Target: Prolyl-tRNA synthetase associated domain-containing protein, from Lactobacillales (possibly one domain of it): MDTTEYELAQLNKELMDTIRLLRIPYKIVEHPPATTTEEADAFIDGHQGVRTKNLFLTNKRKSAFFLIVMDDKKRLDIHHFKNLIGSQSRIKLTSSETAIKKMKLPPGLISIFGLPYNADKDVQVFFDQEILEEEYLTFHPNINTQTIFLKKADTLELIKHYGYDIQVIAL
Starting binder, a nanobody: EVQLVESGGGLVQAGGSLRLFCAASGFTVSKSHMAWLRQAPGKRREWVALILKKGTTRYADSVKDRFTISRDNAKNTVSLQMNSLKPEDTAIYFCARIGVISGGLWGQGTQVTVSS

Structure prediction before any mutation:
């Protein structure tokens, strides 16, 4: 087992321990890693829940960090987001190195589940209001061969348990 | 009750071919996304091939161009044609339905042993 694979298995275990400790109801389905939108849709076919994407952004100076949770099928307009938050600085996707340093998760697995590892507590969390119309949200639980289904309300409470406020925006 | 029964495994020399079969009951293969996995001794199970409801297929890099997944909707079966077999293909092979709740998703498996 290479080090990255071992590390992700540990992060998955820590997440699941937390979910069980908090008695959060969940459903997990198993699948191969998805390589297309068709596969991603197929792997959760027949289950209630919206696929989310979690975008990790920063400003040019790397003095502020933003985690945006939105529908996987939508495309983020970074200029629109910049204006919504009133930023004077350019906003860009965080590098792989910075994502791992800040959240312990590689870019393809970055999610709200990285928040407990953000020691600086400098990540601001945003939800697109559109995905909050769904009862269930889905994420990869720190591994890309599973999809976890959580109630929207429980997802928001988990983020608060991690110590973060949540901002709801119209993207 | 959903059941998946794998068959067709055996001992084969390197360079040889083998065809595995998966008989499904309790659900319709043509309305499902199906896969083959394998597990070598001391290793984790790995996905090797999938076929989506619409017929799209994908293969793990290690078996690409050597293995072919297919289904027979009339017989409600999935098969895996394995060509140019290598000793590293030695494993228990499992048929699975993709996207079902974890635990109990696959059959007992069928052993494939590739000798040098």
């Amino acid at each position: 087992m290479d080090t990255t694979e071992y590390e992700l298995a540990q992060l998955n275990k820590e997440l699941m321990d937390t979910i069980r400790l908090l008695r959060i109801p969940y459903k997990i389905v198993e699948h191969p890693p998805a390589t297309t939108t068709e596969e991603a849709d197929a792997f959760i076919d027949g289950h209630q829940g919206v696929r989310t994407k979690n975008l990790f952004l920063t400003n040019k100076r790397k003095s502020a960090f933003f985690l945006i949770v939105m529908d996987d099928k939508k495309r983020l307009d970074i200029h629109h987001f910049k204006n919504l938050i009133g930023s004077q600085s350019r906003i860009k996707l965080t590098s792989s190195e910075t994502a791992i340093k800040k959240m312990k998760l590689p870019p393809g697995l970055i999610s709200i589940f990285g928040l407990p590892y953000n020691a600086d507590k400098d990540v601001q969390v945003f939800f697109d209001q559109e995905i909050l119309e769904e009862e269930y949200l889905t994420f990869h639980p720190n591994i890309n061969t599973q999809t976890i289904f959580l109630k929207k309300a429980d997802t928001l409470e988990l983020i608060k348990h991690y110590g973060y406020d949540i901002q709801v925006i119209a993207l | 009750e959903v059941q998946l029964v794998e068959s067709g495994g055996g001992l084969v020399q390197a360079g040889g071919s083998l065809r595995l079969f998966c008989a499904a009951s309790g659900f319709t293969v043509s309305k499902s996304h199906m896969a083959w996995l394998r597990q070598a001794p001391g290793k984790r199970r790995e996905w090797v091939a999938l076929i989506l409801k619409k017929g799209t297929t994908r293969y793990a890099d290690s078996v690409k161009d050597r293995f072919t997944i297919s289904r027979d909707n009339a017989k409600n079966t999935v098969s895996l044609q394995m060509n140019s077999l290598k000793p590293e293909d030695t494993a228990i092979y499992f048929c699975a339905r993709i996207g079902v709740i974890s635990g109990g998703l696959w059959g007992q498996g069928t052993q494939v042993t590739v000798s040098s």

Both the structures and the binding effects described here are computed, not measured, and may be wrong. Residues are numbered sequentially along each chain, not by an antibody scheme.

## Candidate 1: L50D

Leu50 sits in the nanobody's CDR2, where it packs against the target's Pro32, in a loop, and Phe43, in a helix. The mutation L50D swaps this greasy side chain for a shorter, negatively charged one. How does the candidate compare with the incumbent, which for now is the starting design?

Prediction: the modelled interface deteriorates badly, and the starting design stays the incumbent. The model finds no dependable way to dock Asp50's version, so its contacts can't be read. A likely reason is that a charged group is poorly suited to a spot lined by a proline and a phenylalanine.

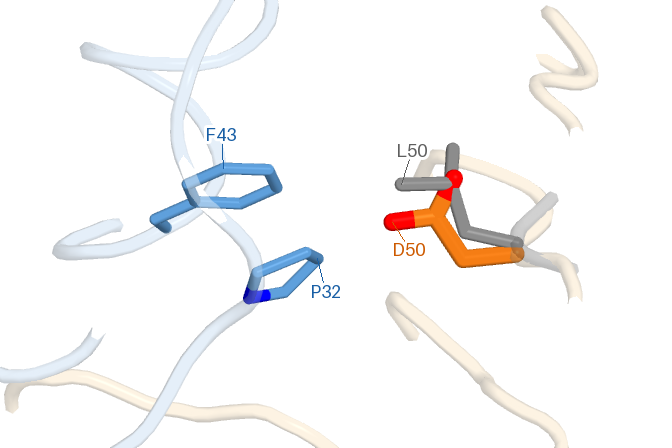
L50D in close-up, with the old side chain gray, the new one orange and the target's Pro32 and Phe43 blue, the variant being laid onto the earlier design's pose. The close-ups each come from a single predicted structure, whose polar contacts are dashed; a bond that most other predictions lack is treated as absent in the text.

## Candidate 2: I101F

Ile101 lies in CDR3 and packs on the target's Lys27, which belongs to a strand. I101F replaces a branched aliphatic side chain with a larger, flat aromatic one. Is the interface helped, harmed or left alone?

Prediction: this is a better predicted binder, and it becomes the incumbent. Phe101 still packs on Lys27 and now also reaches the target's Val29, His47 and Phe149. The larger ring probably covers more of this mixed, partly aromatic patch than isoleucine can.

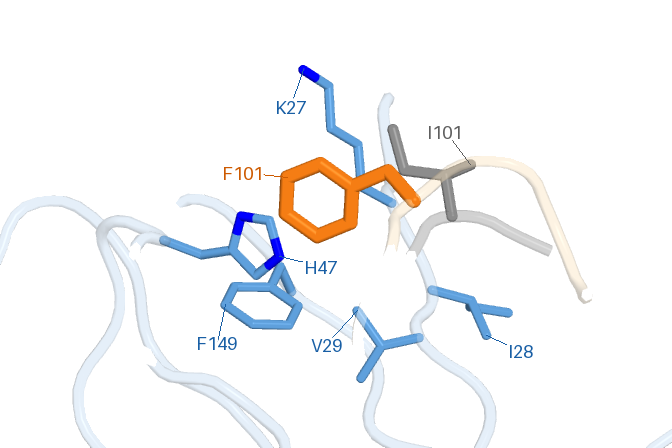
I101F in close-up, with the target's Lys27, Ile28, Val29, His47 and Phe149.

## Candidate 3: L50I

Back to CDR2, where the incumbent's Leu50 packs on the target's Pro32 and Phe43. L50I keeps the size and greasiness and only moves the branch point of the side chain. What does that do?

Prediction: essentially nothing. The two designs score about level, so the incumbent keeps Leu50. Ile50 packs on the same two target residues, which suggests that a nonpolar side chain of this size matters more here than its exact shape.

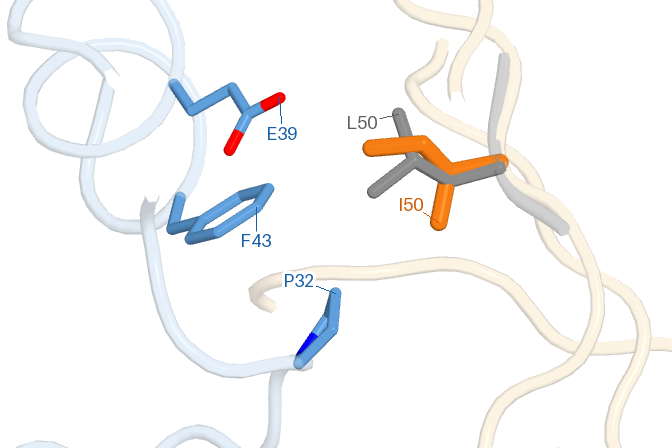
L50I in close-up, with the target's Pro32, Glu39 and Phe43.

## Candidate 4: G99M

Gly99, in CDR3, has no side chain. Its backbone makes hydrogen bonds to the backbone of the target's Glu30 and to His47. G99M adds a long, flexible, nonpolar side chain. Does the extra bulk pay its way?

Prediction: the candidate is less likely to bind, by the model, and the incumbent stands. Met99 packs on the target's His47, but both of Gly99's hydrogen bonds disappear. Nearby, His33 loses its hydrogen bond to the backbone of Ala42, Ile98 its packing on His31, and Phe101 its packing on Phe149. The added bulk probably disturbs a close fit between the chains.

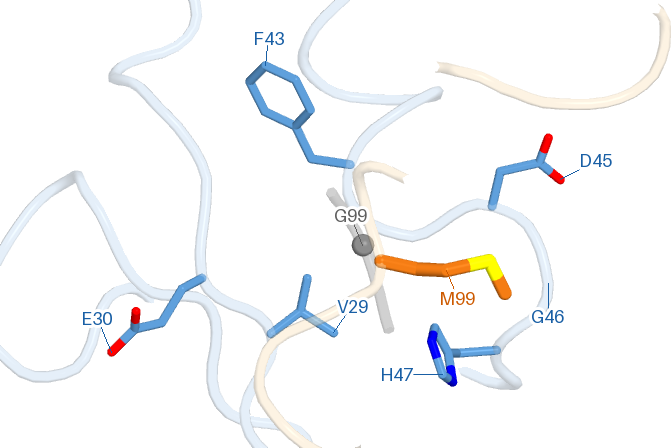
G99M in close-up, with the target's Val29, Glu30, Phe43, Asp45, Gly46 and His47.

## Candidate 5: F101E

The incumbent's Phe101 packs on the target's Lys27, Val29, His47 and Phe149. F101E trades the aromatic ring for a flexible, negatively charged side chain. Which way does the score move?

Prediction: hardly at all. The candidate is on a par with the incumbent, which is kept. Glu101 packs only on Lys27, while Val100 and Ser102 gain backbone hydrogen bonds to the target's Glu30 and Ile28, and Ser102 also packs on Ile28. Attraction between the glutamate and the positively charged lysine may help offset the lost packing.

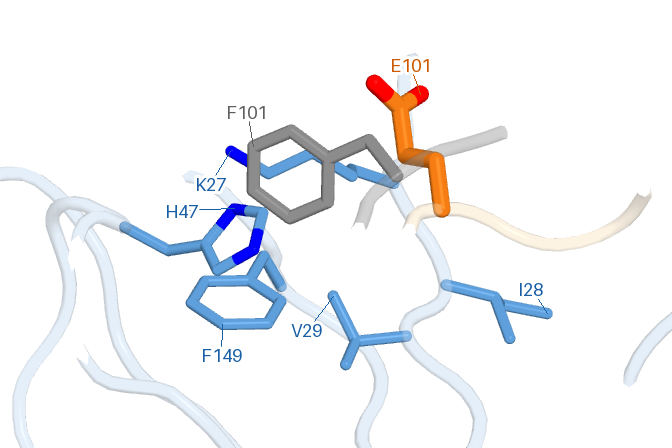
F101E in close-up, with the target's Lys27, Ile28, Val29, His47 and Phe149.

## Candidate 6: V100I

Val100, in the middle of CDR3, makes only slight contact with the target's Ile28, Val29, Glu30 and His47. V100I lengthens it by one carbon. Is there anything to be gained?

Prediction: no change worth the name, and the incumbent remains. Ile100 grazes the same four target residues, while its neighbor Ile98 no longer packs on His31. One more carbon seems too small a change to turn a marginal contact into a useful one.

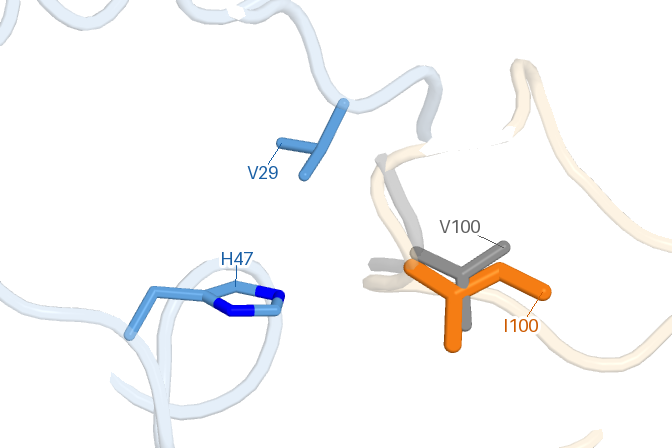
V100I in close-up, with the target's Val29 and His47.

## Candidate 7: I98Y

Ile98, in CDR3, packs on the target's His31, Pro32 and Phe43. I98Y brings in a large aromatic ring carrying a hydroxyl group. Does this surface welcome it?

Prediction: a large predicted loss, so the incumbent keeps Ile98. Tyr98 packs on the same three target residues, and Val100 and Ser102 even gain backbone hydrogen bonds, to His47 and Ile28. Against that, His33 loses its hydrogen bond to the backbone of Ala42, and Arg58 its packing on Thr35. These changes don't clearly account for so large a drop; the ring may simply be too bulky for this spot.

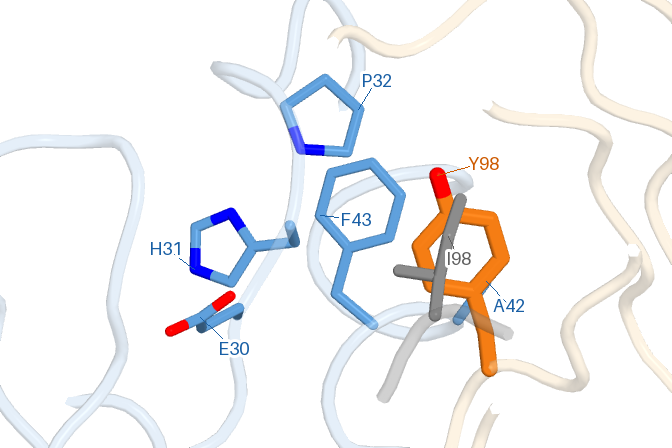
I98Y in close-up, with the target's Glu30, His31, Pro32, Ala42 and Phe43.

## Candidate 8: G103S

Gly103, near the end of CDR3, comes only marginally close to the target's Glu30. G103S adds a small polar side chain. Does the target notice?

Prediction: the score is practically unchanged, and the incumbent is retained. Ser103 makes no lasting contact with the target. The position is probably too far out for a side chain this small to matter.

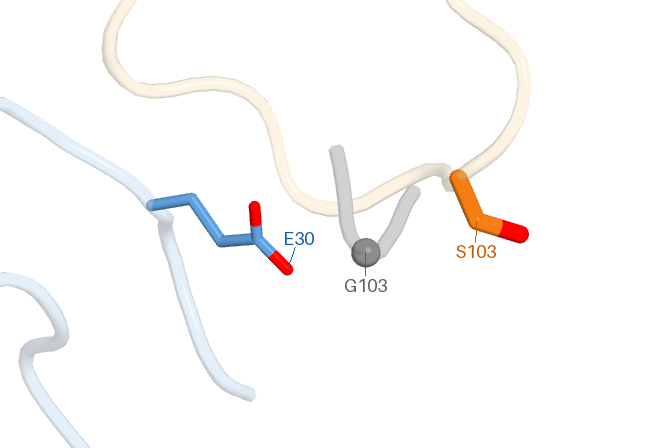
G103S in close-up, with the target's Glu30.

## Candidate 9: F101N

Phe101 is again the residue replaced, with its packing on the target's Lys27, Val29, His47 and Phe149. F101N puts in a small, polar, uncharged side chain. How does it fare?

Prediction: it is inferior by the score, and Phe101 stays in the incumbent. Asn101 packs only on Lys27, although Ser102 gains a backbone hydrogen bond with the target's Ile28. Asparagine has neither the ring's broad nonpolar surface nor glutamate's charge to set against Lys27, which may be why it falls behind both.

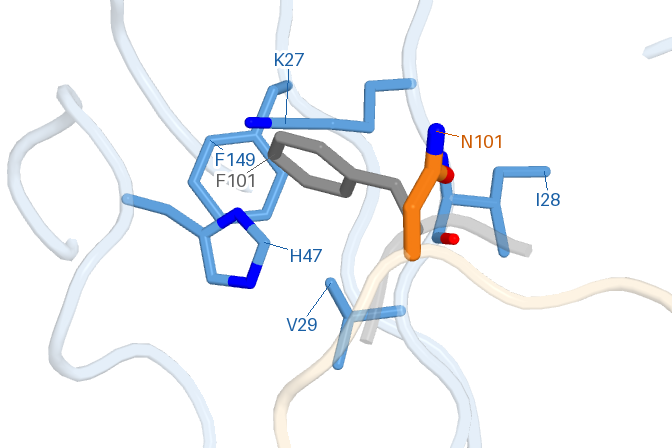
F101N in close-up, with the target's Lys27, Ile28, Val29, His47 and Phe149.

## Candidate 10: L52V

Leu52, in CDR2, packs on the target's Glu38, Glu39 and Ala42, all in helices. L52V keeps the side chain nonpolar but shortens it by one carbon. Is the shorter version good enough?

Prediction: it makes a poorer predicted binder, and the incumbent holds its place. Val52 has no stable contact with the target, and Thr56 nearby loses its hydrogen bond to Glu38. Valine is probably too short to reach the helical surface that leucine covers.

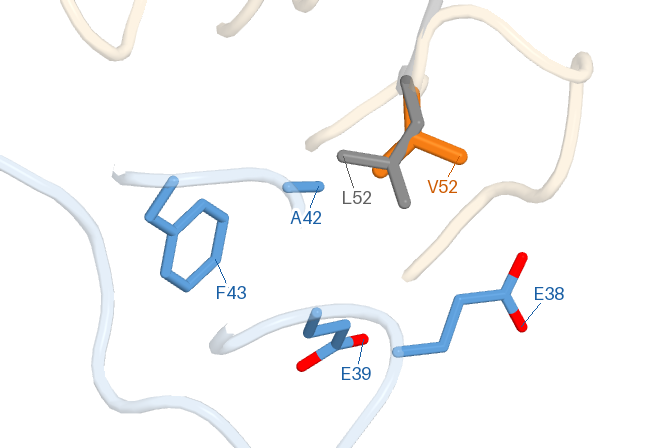
L52V in close-up, with the target's Glu38, Glu39, Ala42 and Phe43.

## Candidate 11: L50E

Leu50 still packs on the target's Pro32 and Phe43. L50E offers an acid one carbon longer than aspartate, and so more flexible. Does that extra reach make a difference?

Prediction: the interface as modelled deteriorates heavily, and the incumbent is unchanged. Once more the model can't place the two chains with any confidence, so there are no contacts to interpret. Negative charge, common to both acids tried here, is the likely problem beside these nonpolar target residues.

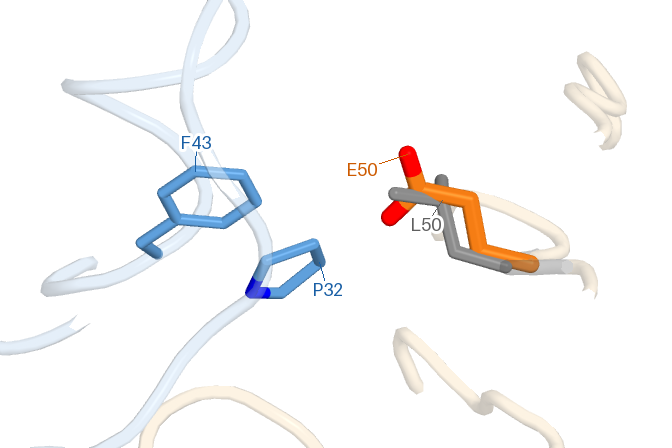
L50E in close-up, with the target's Pro32 and Phe43.

## Candidate 12: G99L

Gly99's backbone hydrogen bonds to the target's Glu30 and His47 are at stake again. G99L introduces a branched, nonpolar side chain. What follows?

Prediction: the candidate is far less likely to bind, by the model, and the incumbent keeps its glycine. Leu99 only skims the target's Val29 and Phe43, and both hydrogen bonds are gone. His33 loses its bond to the backbone of Ala42, Ile98 its packing on His31, and Phe101 its packing on Phe149. As with methionine, a bulky nonpolar side chain appears to cost more than it brings.

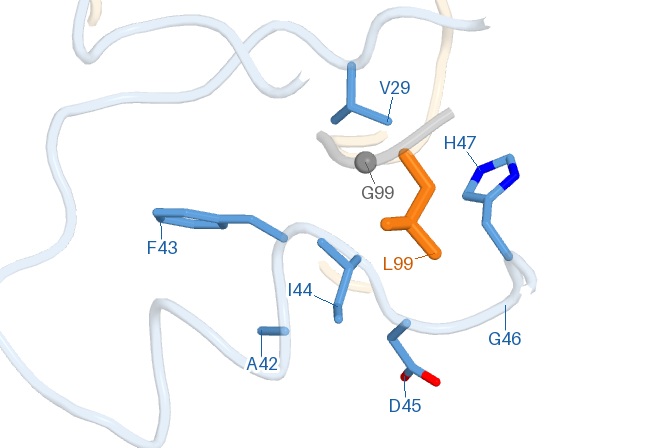
G99L in close-up, with the target's Val29, Ala42, Phe43, Ile44, Asp45, Gly46 and His47.

## Candidate 13: G103R

Gly103 makes only a glancing contact with the target's Glu30. G103R adds a long, positively charged side chain, which could in principle attract that glutamate. Does it?

Prediction: not in this model. The result is about even, and the incumbent stays. Arg103 settles into no steady contact with the target, so opposite charge alone doesn't seem to be enough at this edge of the interface.

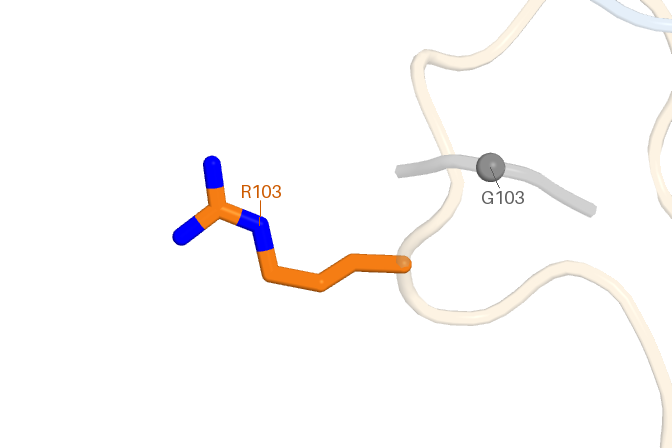
G103R in close-up, with the old binder laid onto the new pose and no target residue close enough to be drawn.

## Candidate 14: I98L

Ile98 packs on the target's His31, Pro32 and Phe43. I98L keeps the same number of carbons and the same nonpolar character, but moves the branch further out. Is the difference visible?

Prediction: yes, a predicted gain, and this candidate is the new incumbent. Oddly, Leu98 packs only on Phe43, and His33 loses its hydrogen bond to the backbone of Ala42, while Ser102 gains a backbone hydrogen bond with Ile28. The contacts don't fully explain the improvement; leucine's shape may just suit this spot better.

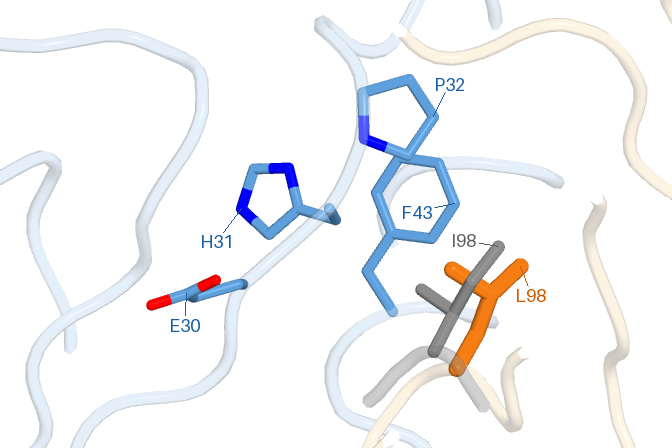
I98L in close-up, with the target's Glu30, His31, Pro32 and Phe43.

## Candidate 15: G99S

In the new incumbent, Gly99 keeps a backbone hydrogen bond to the target's His47. G99S adds a small side chain ending in a hydroxyl group. Does this position accept it?

Prediction: the candidate is superior by the score and takes over as the incumbent. Ser99's side chain hydrogen-bonds to the backbone of the target's Phe43 and Asp45 and packs on Phe43 and Ile44, and the backbone bond to His47 survives. Leu50 also regains packing on Pro32. Serine is probably small enough to fit and polar enough to use the exposed backbone groups.

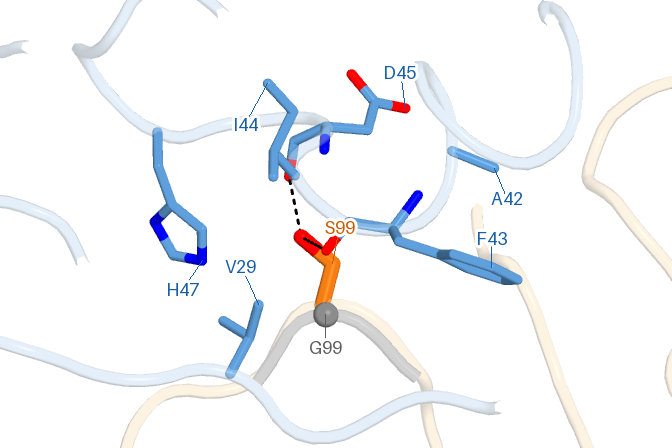
G99S in close-up, with the target's Val29, Ala42, Phe43, Ile44, Asp45 and His47.

## Candidate 16: S99W

Ser99 now bonds to the backbone of the target's Phe43 and Asp45, packs on Phe43 and Ile44, and has its backbone bond to His47. S99W installs the largest of the natural side chains. What is the effect?

Prediction: a severe predicted loss, leaving the incumbent with Ser99. Trp99 packs on His47, but all of Ser99's hydrogen bonds vanish, as do Phe101's packing on Phe149 and Ser102's backbone bond with Ile28. Sheer size is the likely culprit.

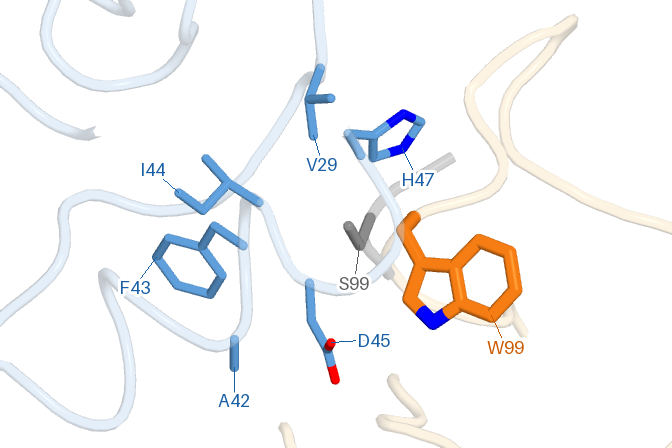
S99W in close-up, with the target's Val29, Ala42, Phe43, Ile44, Asp45 and His47.

## The overall best

The best design by prediction is candidate 15, which carries I101F + I98L + G99S and scores far better than the starting design.

Final binder: EVQLVESGGGLVQAGGSLRLFCAASGFTVSKSHMAWLRQAPGKRREWVALILKKGTTRYADSVKDRFTISRDNAKNTVSLQMNSLKPEDTAIYFCARLSVFSGGLWGQGTQVTVSS

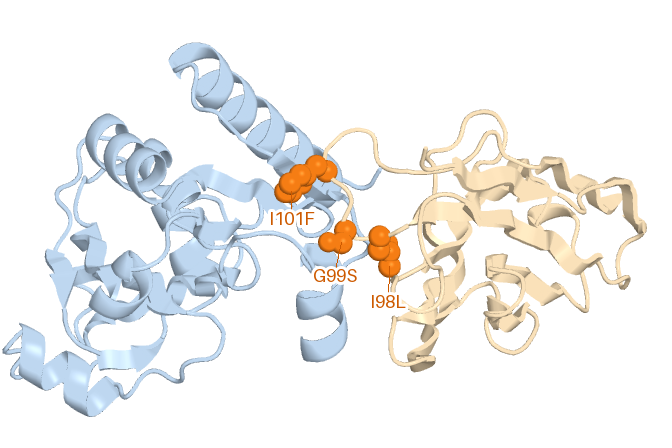
The whole final complex, with the target pale blue, the binder pale orange, and the side chains that differ from the start shown as orange spheres.

## What this target wants from a binder

The predictions favor a nonpolar core from CDR2 and CDR3. Position 50, facing the target's Pro32 and Phe43, wants a medium-sized aliphatic side chain: leucine and isoleucine score alike, while both acids fail badly. Position 52 wants leucine's reach toward Glu38, Glu39 and Ala42; valine falls short. Position 98, near Phe43, favors leucine over isoleucine and strongly disfavors tyrosine, though the contacts don't fully say why.

Position 99 calls for something small. Serine does best, by adding hydrogen bonds to the target's backbone, while methionine, leucine and tryptophan all lose ground. Serine was tried only after Leu98 was in place, so its benefit without that change is unknown.

Position 101, over Lys27, Val29, His47 and Phe149, favors a phenylalanine. Glutamate comes out level with it and asparagine worse, so a ring is not the only option. Positions 100 and 103 appear tolerant of the few changes tried, and offer little to gain.

Around this core, the final model shows polar contacts: Arg44 with the target's Glu5, Arg58 with Glu39, Lys53 and His33 with Asp45, and Thr56 with Glu38. They suit the acidic residues there and seem sensible to keep, but none was mutated, so their importance is untested. Above all, the predictions advise against acids facing Pro32 and Phe43, and against bulk at position 99.